# Mutating a nanobody against a Moorena Uma2 family endonuclease

The starting design was a 120-residue nanobody (VHH), bound mainly through CDR3 to a Uma2 family endonuclease from an unclassified Moorena, possibly just one domain of it.

Target: MPRLPIYSRLGVPEIWCYDSGKLTIYLLQEGEYVEQAKSRVFPELPIQELPSLIERHRADGRRAIRRTVRDWARNYF

Starting nanobody: QVQLVESGGGLVQPGGSLRLSCAASGFPISSYIMSWVRQAPGEGFEWVSSISDDGSTYDGDSAKGRFTTSRDDAKNTLYLQMSNLQPEDTGVYYCATLWVDPDFLILISWGQGTQVTVSS

Folding the sequences together gives this model.
């Protein structure tokens, strides 16, 4: 369900997309998103922790997921 | 719409100081985690520091004790005050934000960067 063409027009350089249990990283290259193995900006973040974190909070709603991902990120910044 | 513009870089001698600015538009920086990251020539990115939405700051090892991150919510601008600069601090400095889209997308935005060169 990614809206990649919209983000490409906005110039968003990196997107982490979570869909159906899979986390995919996209880097904007020459107007198109290309899948990458690691974040270019935060290559040492343990992004593979995110799927289980998101699923644990799925029933709590989008605001709870957003807060939880933010708090997770704080542990590594 | 969403833009981050870094400025304030330059050439300094070891021991010198610089203040970097990151002017944000299209979103209020007070509502997001904002970060400074840097990239030395031929290297990957290194996290420098962050400021959270509640104003708390977090420093990476390279910044601890020398760099101070702050923001001006009225100007929607993030700052990095750097002191006691050394040649190892040379690189392109970027401000970055991470936010969560309702469709479980995490968006990372950054600007074009500002060059800091510390010549020995």
């Amino acid at each position: 369900m990614p809206r990649l063409p919209i983000y490409s027009r906005l110039g968003v350089p990196e997107i982490w997309c979570y869909d159906s249990g899979k986390l995919t990283i996209y880097l904007l290259q020459e107007g198109e998103y290309v899948e990458q193995a690691k974040s270019r900006v935060f290559p040492e973040l343990p992004i593979q922790e995110l799927p289980s974190l998101i699923e644990r909070h799925r029933a709590d709603g989008r605001r709870a997921i957003r807060r939880t991902v933010r708090d997770w990120a704080r542990n590594y910044f | 719409q969403v833009q981050l513009v870094e400025s304030g870089g330059g050439l300094v001698q070891p021991g010198g100081s610089l203040r970097l600015s990151c002017a944000a538009s299209g979103f209020p920086i007070s509502s997001y985690i904002m970060s400074w990251v840097r990239q030395a020539p031929g290297e990957g990115f290194e996290w420098v520091s962050s400021i959270s939405d509640d104003g708390s700051t977090y420093d990476g090892d390279s910044a601890k004790g020398r760099f101070t991150t702050s923001r001006d919510d009225a100007k929607n601008t993030l700052y990095l005050q750097m002191s006691n600069l050394q040649p190892e601090d040379t690189g392109v400095y970027y401000c970055a934000t991470l936010w969560v889209d309702p469709d479980f997308l995490i968006l990372i935005s950054w600007g074009q960067g500002t060059q800091v060169t510390v010549s020995s």

Numbering runs sequentially along each chain, without an antibody scheme. Binder F104, I106 and I108 made backbone hydrogen bonds along the target's E14–Y18 strand. The nanobody's framework covered target V41 and F42, while CDR1 and CDR2 met the helix bearing target R70 and R74.

All structures and binding effects here were predicted by computer, not measured in a lab. Mutations always refer to the binder.

## 1. D53→R + Y58→L + S109→N

In CDR2, D53 formed salt bridges with target R70 and R74, and Y58 lay against target F77. S109 grazed target V12 and P13. Carrying these mutations, the binder was predicted to attach less firmly than the start. No reliable pose emerged; an arginine facing arginines plausibly caused repulsion.

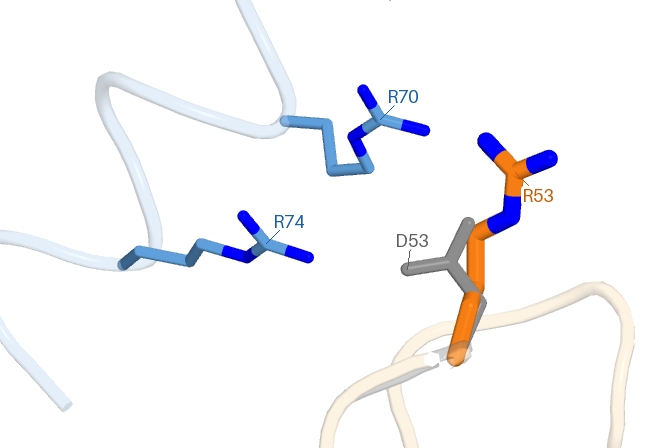
D53→R on the earlier pose near target R70 and R74, with the old side chain gray, the new orange and the target blue. In every panel, a dashed line is a polar contact in that particular model; a bond that most other predictions lack is treated as absent in the text.

## 2. L98→K + P102→N

In CDR3, L98 rested on target W16 and P102 brushed target R62. With this pair, predicted binding weakened, and the binder could not be placed confidently. Lysine may have suited the aromatic patch poorly.

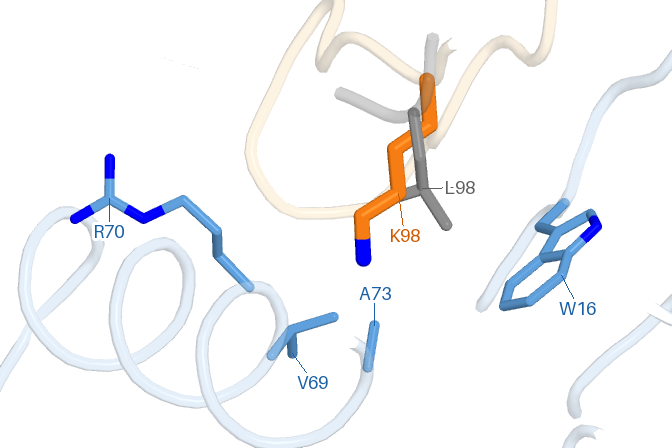
L98→K near target W16, V69, R70 and A73.

## 3. P102→L + L105→N

P102 hardly reached target R62, while L105 contacted target Y7, I15 and C17. In the model, the pair appeared to boost binding, and it became the running best. L102 now met target R3 and R62, and N105 hydrogen-bonded to the target's Y18 backbone as F104 let go of it. Binder Y32 also gained target R66. Either mutation could have been responsible.

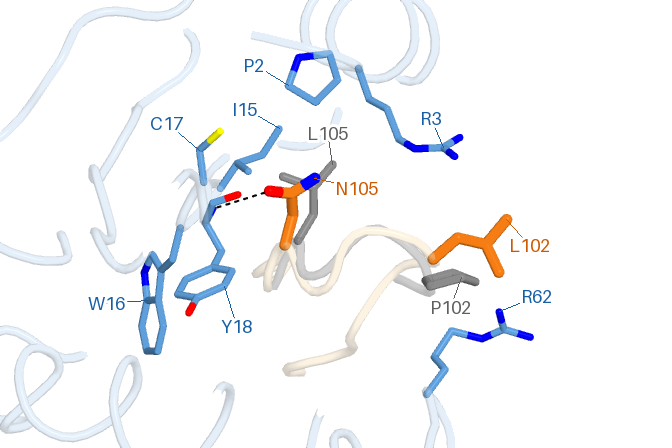
L105→N and P102→L near target R3, C17, Y18 and R62.

## 4. D101→A + D103→N

D101 hydrogen-bonded to target Y7, and D103 paired with target R3. Without these acids, the binder was expected to attach far less firmly. It found no dependable pose, probably because the loop tip needed negative charge here.

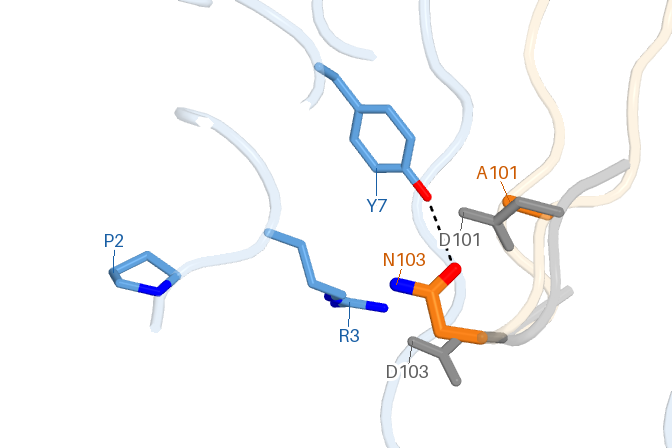
D101→A and D103→N near target R3 and Y7.

## 5. Y32→E + D101→E

Y32 in CDR1 hydrogen-bonded to target R66, as D101 did to target Y7. With both glutamates, computed binding weakened. The pose shifted, and E32 formed a salt bridge with target R70, but E101 held nothing steadily. Reach seemed to matter at 101 as well as charge.

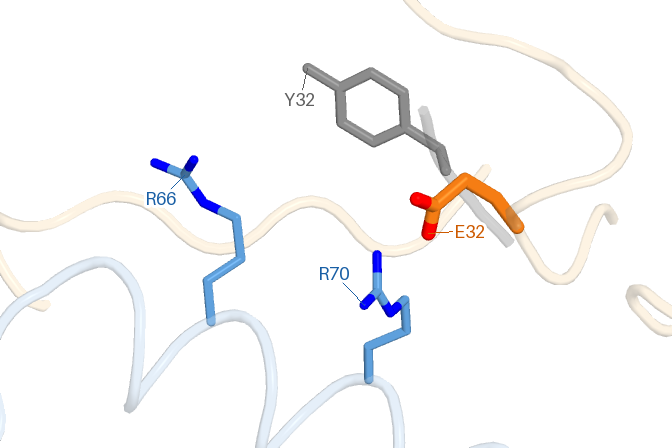
Y32→E near target R66 and R70.

## 6. Y58→F + L102→I

Y58 touched target F77, and L102 touched target R3 and R62. These mutations appeared neutral in the prediction and were not kept. F58 moved to target R74 and I102 retained only R62, suggesting some tolerance for conservative swaps.

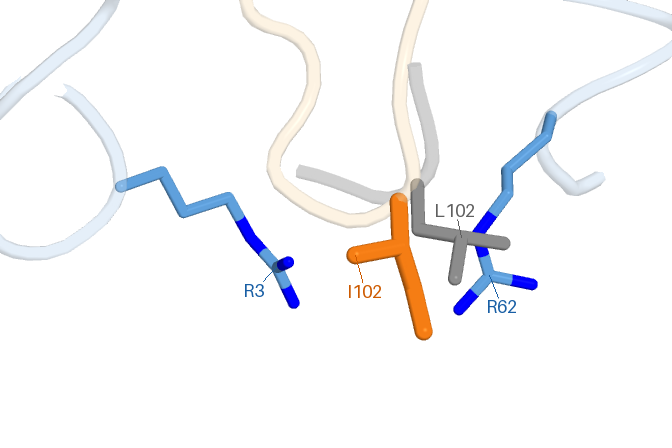
L102→I near target R3 and R62.

## 7. Y32→F + L98→T + D101→G + F104→W

Y32 held target R66, L98 met target W16, and D101 held target Y7. F104 lay among target I54, R58, R62 and I65. This variant was predicted to attach much less firmly and had no trustworthy pose. Losing D101 was one suspect among several.

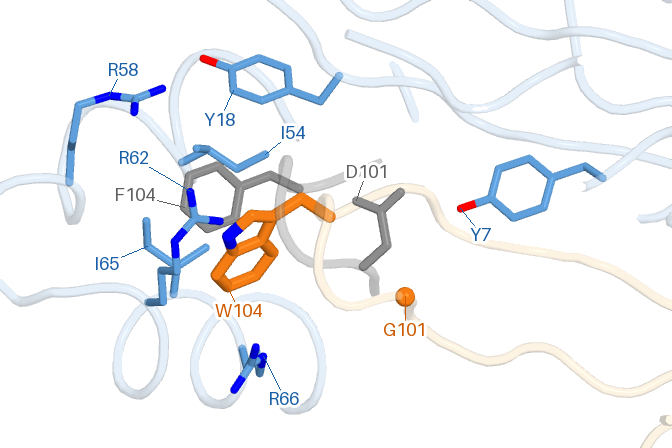
F104→W and D101→G near target Y7, I54, R62 and I65.

## 8. L102→P + F104→G + N105→L

L102 contacted target R3 and R62, F104 leaned on the target's I65 patch, and N105 bonded to target Y18. With two reversions and a glycine, modelled binding weakened. L105 regained its original contacts and P102's backbone bonded to target R62, which G104 only skimmed. Lost packing at 104 or the returning leucine might explain it.

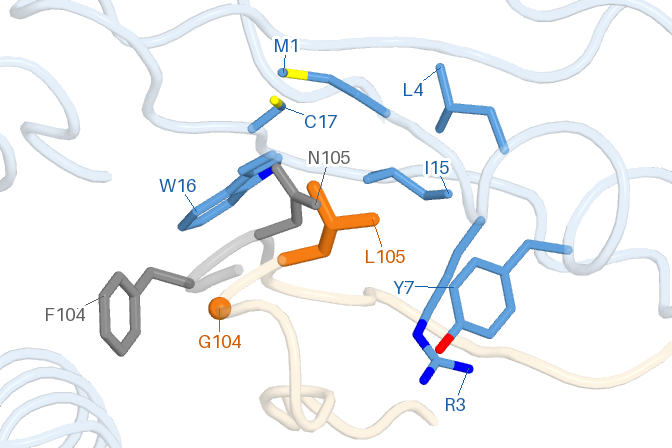
N105→L and F104→G near target Y7, I15 and C17.

## 9. L98→R + I108→F

L98 sat on target W16, while I108 contacted target E14, W16 and F42. Computationally, the pair appeared to compromise binding. F108 kept those contacts and R98 reached target A73 and F77, but CDR1 lost target R66 and R70. A positive charge beside this arginine-rich helix may have been costly.

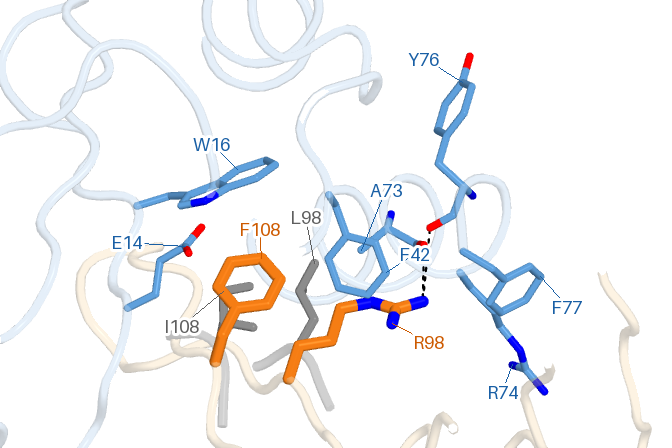
I108→F and L98→R near target W16, F42, A73 and F77.

## 10. S31→N + Y32→H + M34→L

Of these CDR1 residues, only Y32 held the target, at R66. Carrying all three mutations, the binder was predicted to attach more firmly, making this the running best. None of the new residues made a lasting contact, although binder V2 gained a backbone hydrogen bond with target L10. The effect was presumably indirect.

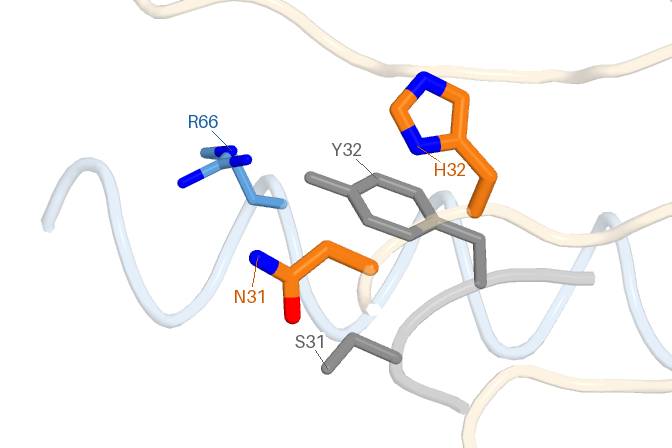
Y32→H and S31→N near target R66.

## 11. S35→L + D101→R + N105→G

S35 touched target F42 and F77, D101 engaged target R3 and Y7, and N105 held target C17 and Y18. With these mutations, predicted binding fell sharply. L35 kept its partners, but R101 had none, G105 scarcely met the strand, and binder D103 lost target R3. Charge reversal likely unsettled the loop tip.

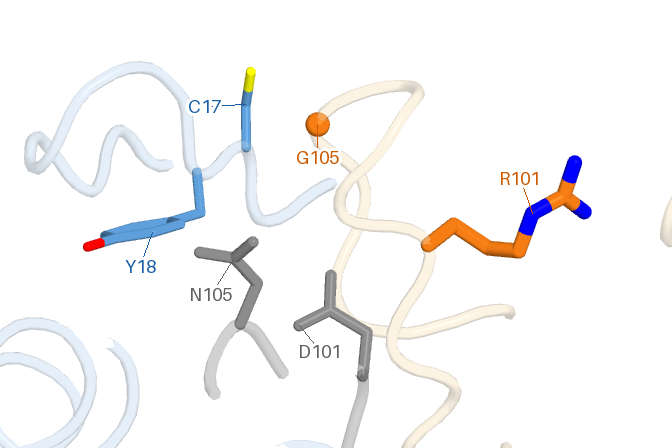
N105→G and D101→R near target C17 and Y18, with the old binder laid onto the new pose.

## 12. Y58→D + D101→Q + I106→M

Y58 grazed target R74, D101 held target R3 and Y7, and I106 contacted target W16 and V69. In the model, the set appeared to compromise binding severely, leaving no credible pose. Glutamine could not supply D101's salt bridge, though the other mutations may have contributed.

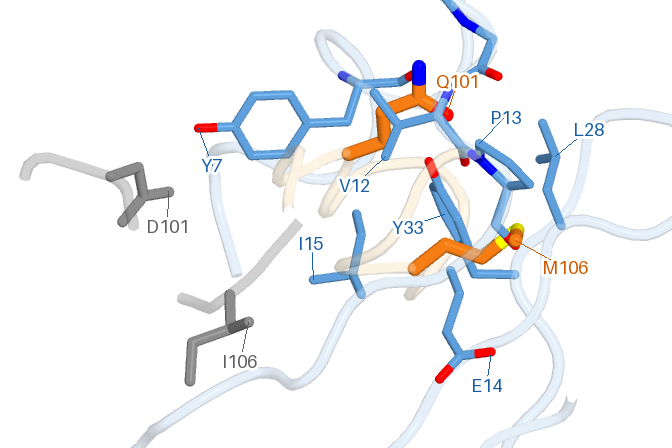
I106→M and D101→Q on the earlier pose, with target Y7, E14 and I15.

## 13. D53→E + N105→L + L107→S

D53 paired with target R70 and R74, N105 bonded to target Y18, and L107 covered target Y7 and V12. The variant was expected to attach less firmly. E53 kept only R74, and S107 made just glancing contact. L105's renewed packing on target Y7, I15 and C17 apparently failed to compensate.

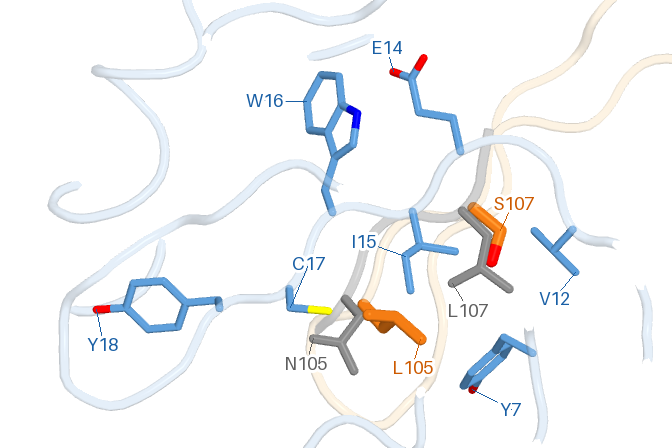
N105→L and L107→S near target Y7, V12, I15 and C17.

## 14. F104→G + N105→G + I108→V

F104 lay against target I54, R62, I65 and R66, N105 against target C17, and I108 against target E14, W16 and F42. With all three shrunk, computed binding weakened greatly and the pose became uncertain. Adjacent glycines may have left CDR3 too floppy.

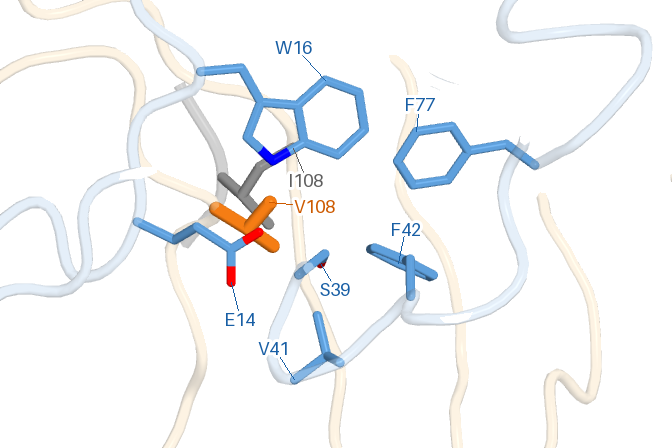
I108→V on the earlier pose near target E14, W16 and F42.

## 15. N31→I + S52→W + A96→T

N31 had no stable partner, S52 touched target R74, and A96 touched target F42. The prediction suggested these mutations compromised binding. W52 stayed on R74, but T96 barely reached F42 and binder V2 lost its bond to target L10. Extra bulk perhaps disturbed the fit.

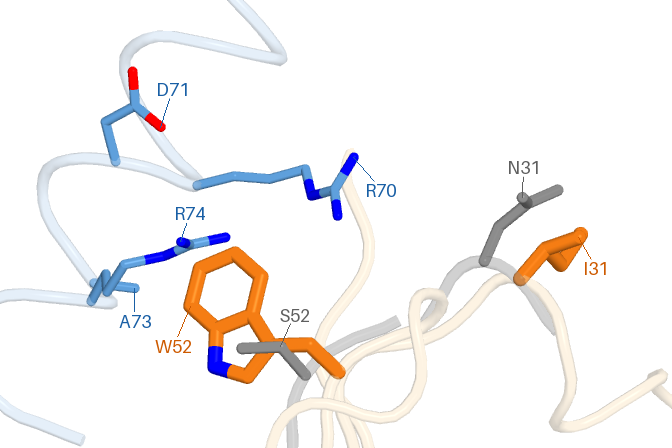
S52→W and N31→I near target R70 and R74.

## 16. L98→I + L102→P + F104→G + I108→L

L98 now contacted target A73 and F77, L102 skimmed target R3 and R62, and F104 covered the target's I65 patch. I108 met target E14, W16 and F42. Carrying these mutations, the binder was predicted to attach far more firmly and became the running best.

I98 stayed on target F77, which L108 and the unchanged I106 now reached too, and I106 added target W72. P102 rested on target R3, G104 touched little, and N105's bond to target Y18 disappeared. Since L102→P and F104→G also featured in the weaker variant 8, tighter hydrophobic packing involving I98 and L108 seemed the likelier cause, though no mutation was isolated.

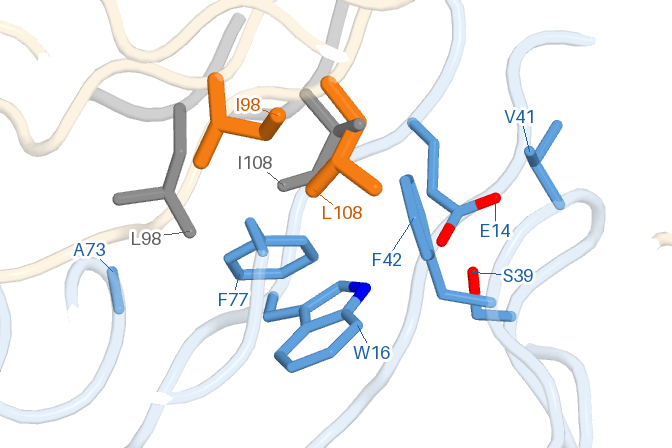
I108→L and L98→I near target W16, F42 and F77.

## 17. D54→S + S56→F

Neither CDR2 residue had a steady target contact. With this pair, predicted binding dropped steeply. The replacements made no contact either, while binder S50 lost its hydrogen bond to the target's F77 backbone. The contacts did not explain so large a loss.

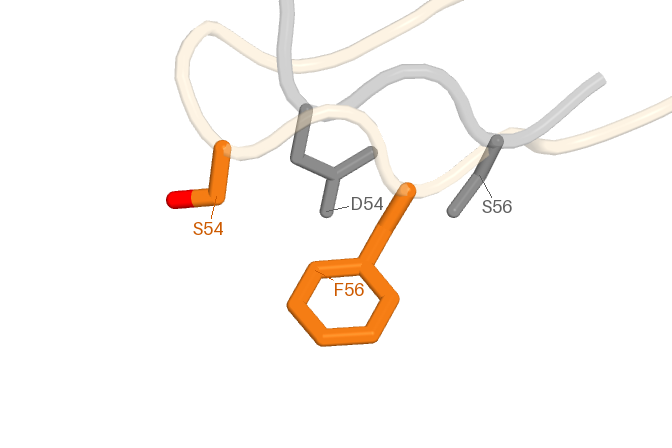
D54→S and S56→F, with no target residue close enough to draw.

## 18. I29→M + S56→F + L107→H

I29 and S56 lay clear of the target, whereas L107 covered target Y7, V12 and I15. The set appeared neutral in the model and was not kept. F56 reached target F77 and H107 only brushed target W16, but in a different pose, so this said little about histidine's fit at the original site.

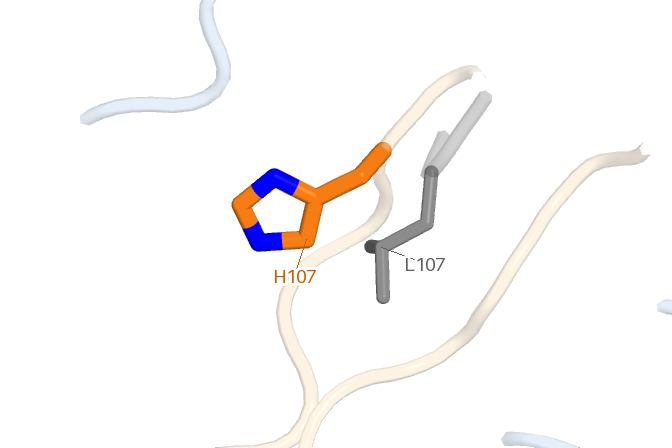
L107→H with the old binder laid onto the new pose and no target residue close enough to draw.

## The final design and what the target wants

Variant 16 was the overall best, predicted to bind far better than the start, with a confidently modelled interface. It carried S31→N + Y32→H + M34→L + L98→I + F104→G + L105→N + I108→L, with proline restored at 102.

Final nanobody: QVQLVESGGGLVQPGGSLRLSCAASGFPISNHILSWVRQAPGEGFEWVSSISDDGSTYDGDSAKGRFTTSRDDAKNTLYLQMSNLQPEDTGVYYCATIWVDPDGNILLSWGQGTQVTVSS

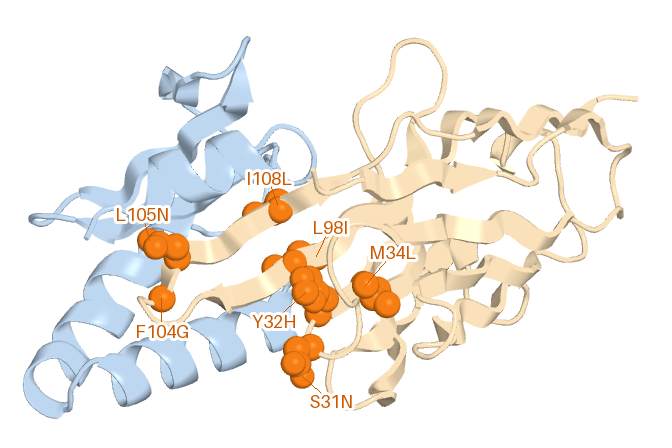
The final complex, with the target pale blue, the binder pale orange and side chains differing from the start as orange spheres.

The predictions favored a CDR3 that paired with the target's strand, with binder 106 and 108 bonding backbone to backbone with target W16 and E14. They favored aliphatic side chains at binder 98, 106 and 108 around target W16, F42 and F77, and leucine at 107 over target Y7 and V12. Framework V37, F45 and W110 completed the cover around target V41.

They also favored aspartates facing the target's arginines: binder D53 at R74, D103 at R3 and R62, and D101 at R3 and Y7. Every variant replacing D101 fared worse, although each carried other mutations. The predictions argued against positive charge at binder 53, 98 or 101, and against glycine or a return to leucine at 105, while glycine at 104 worked only in the right company.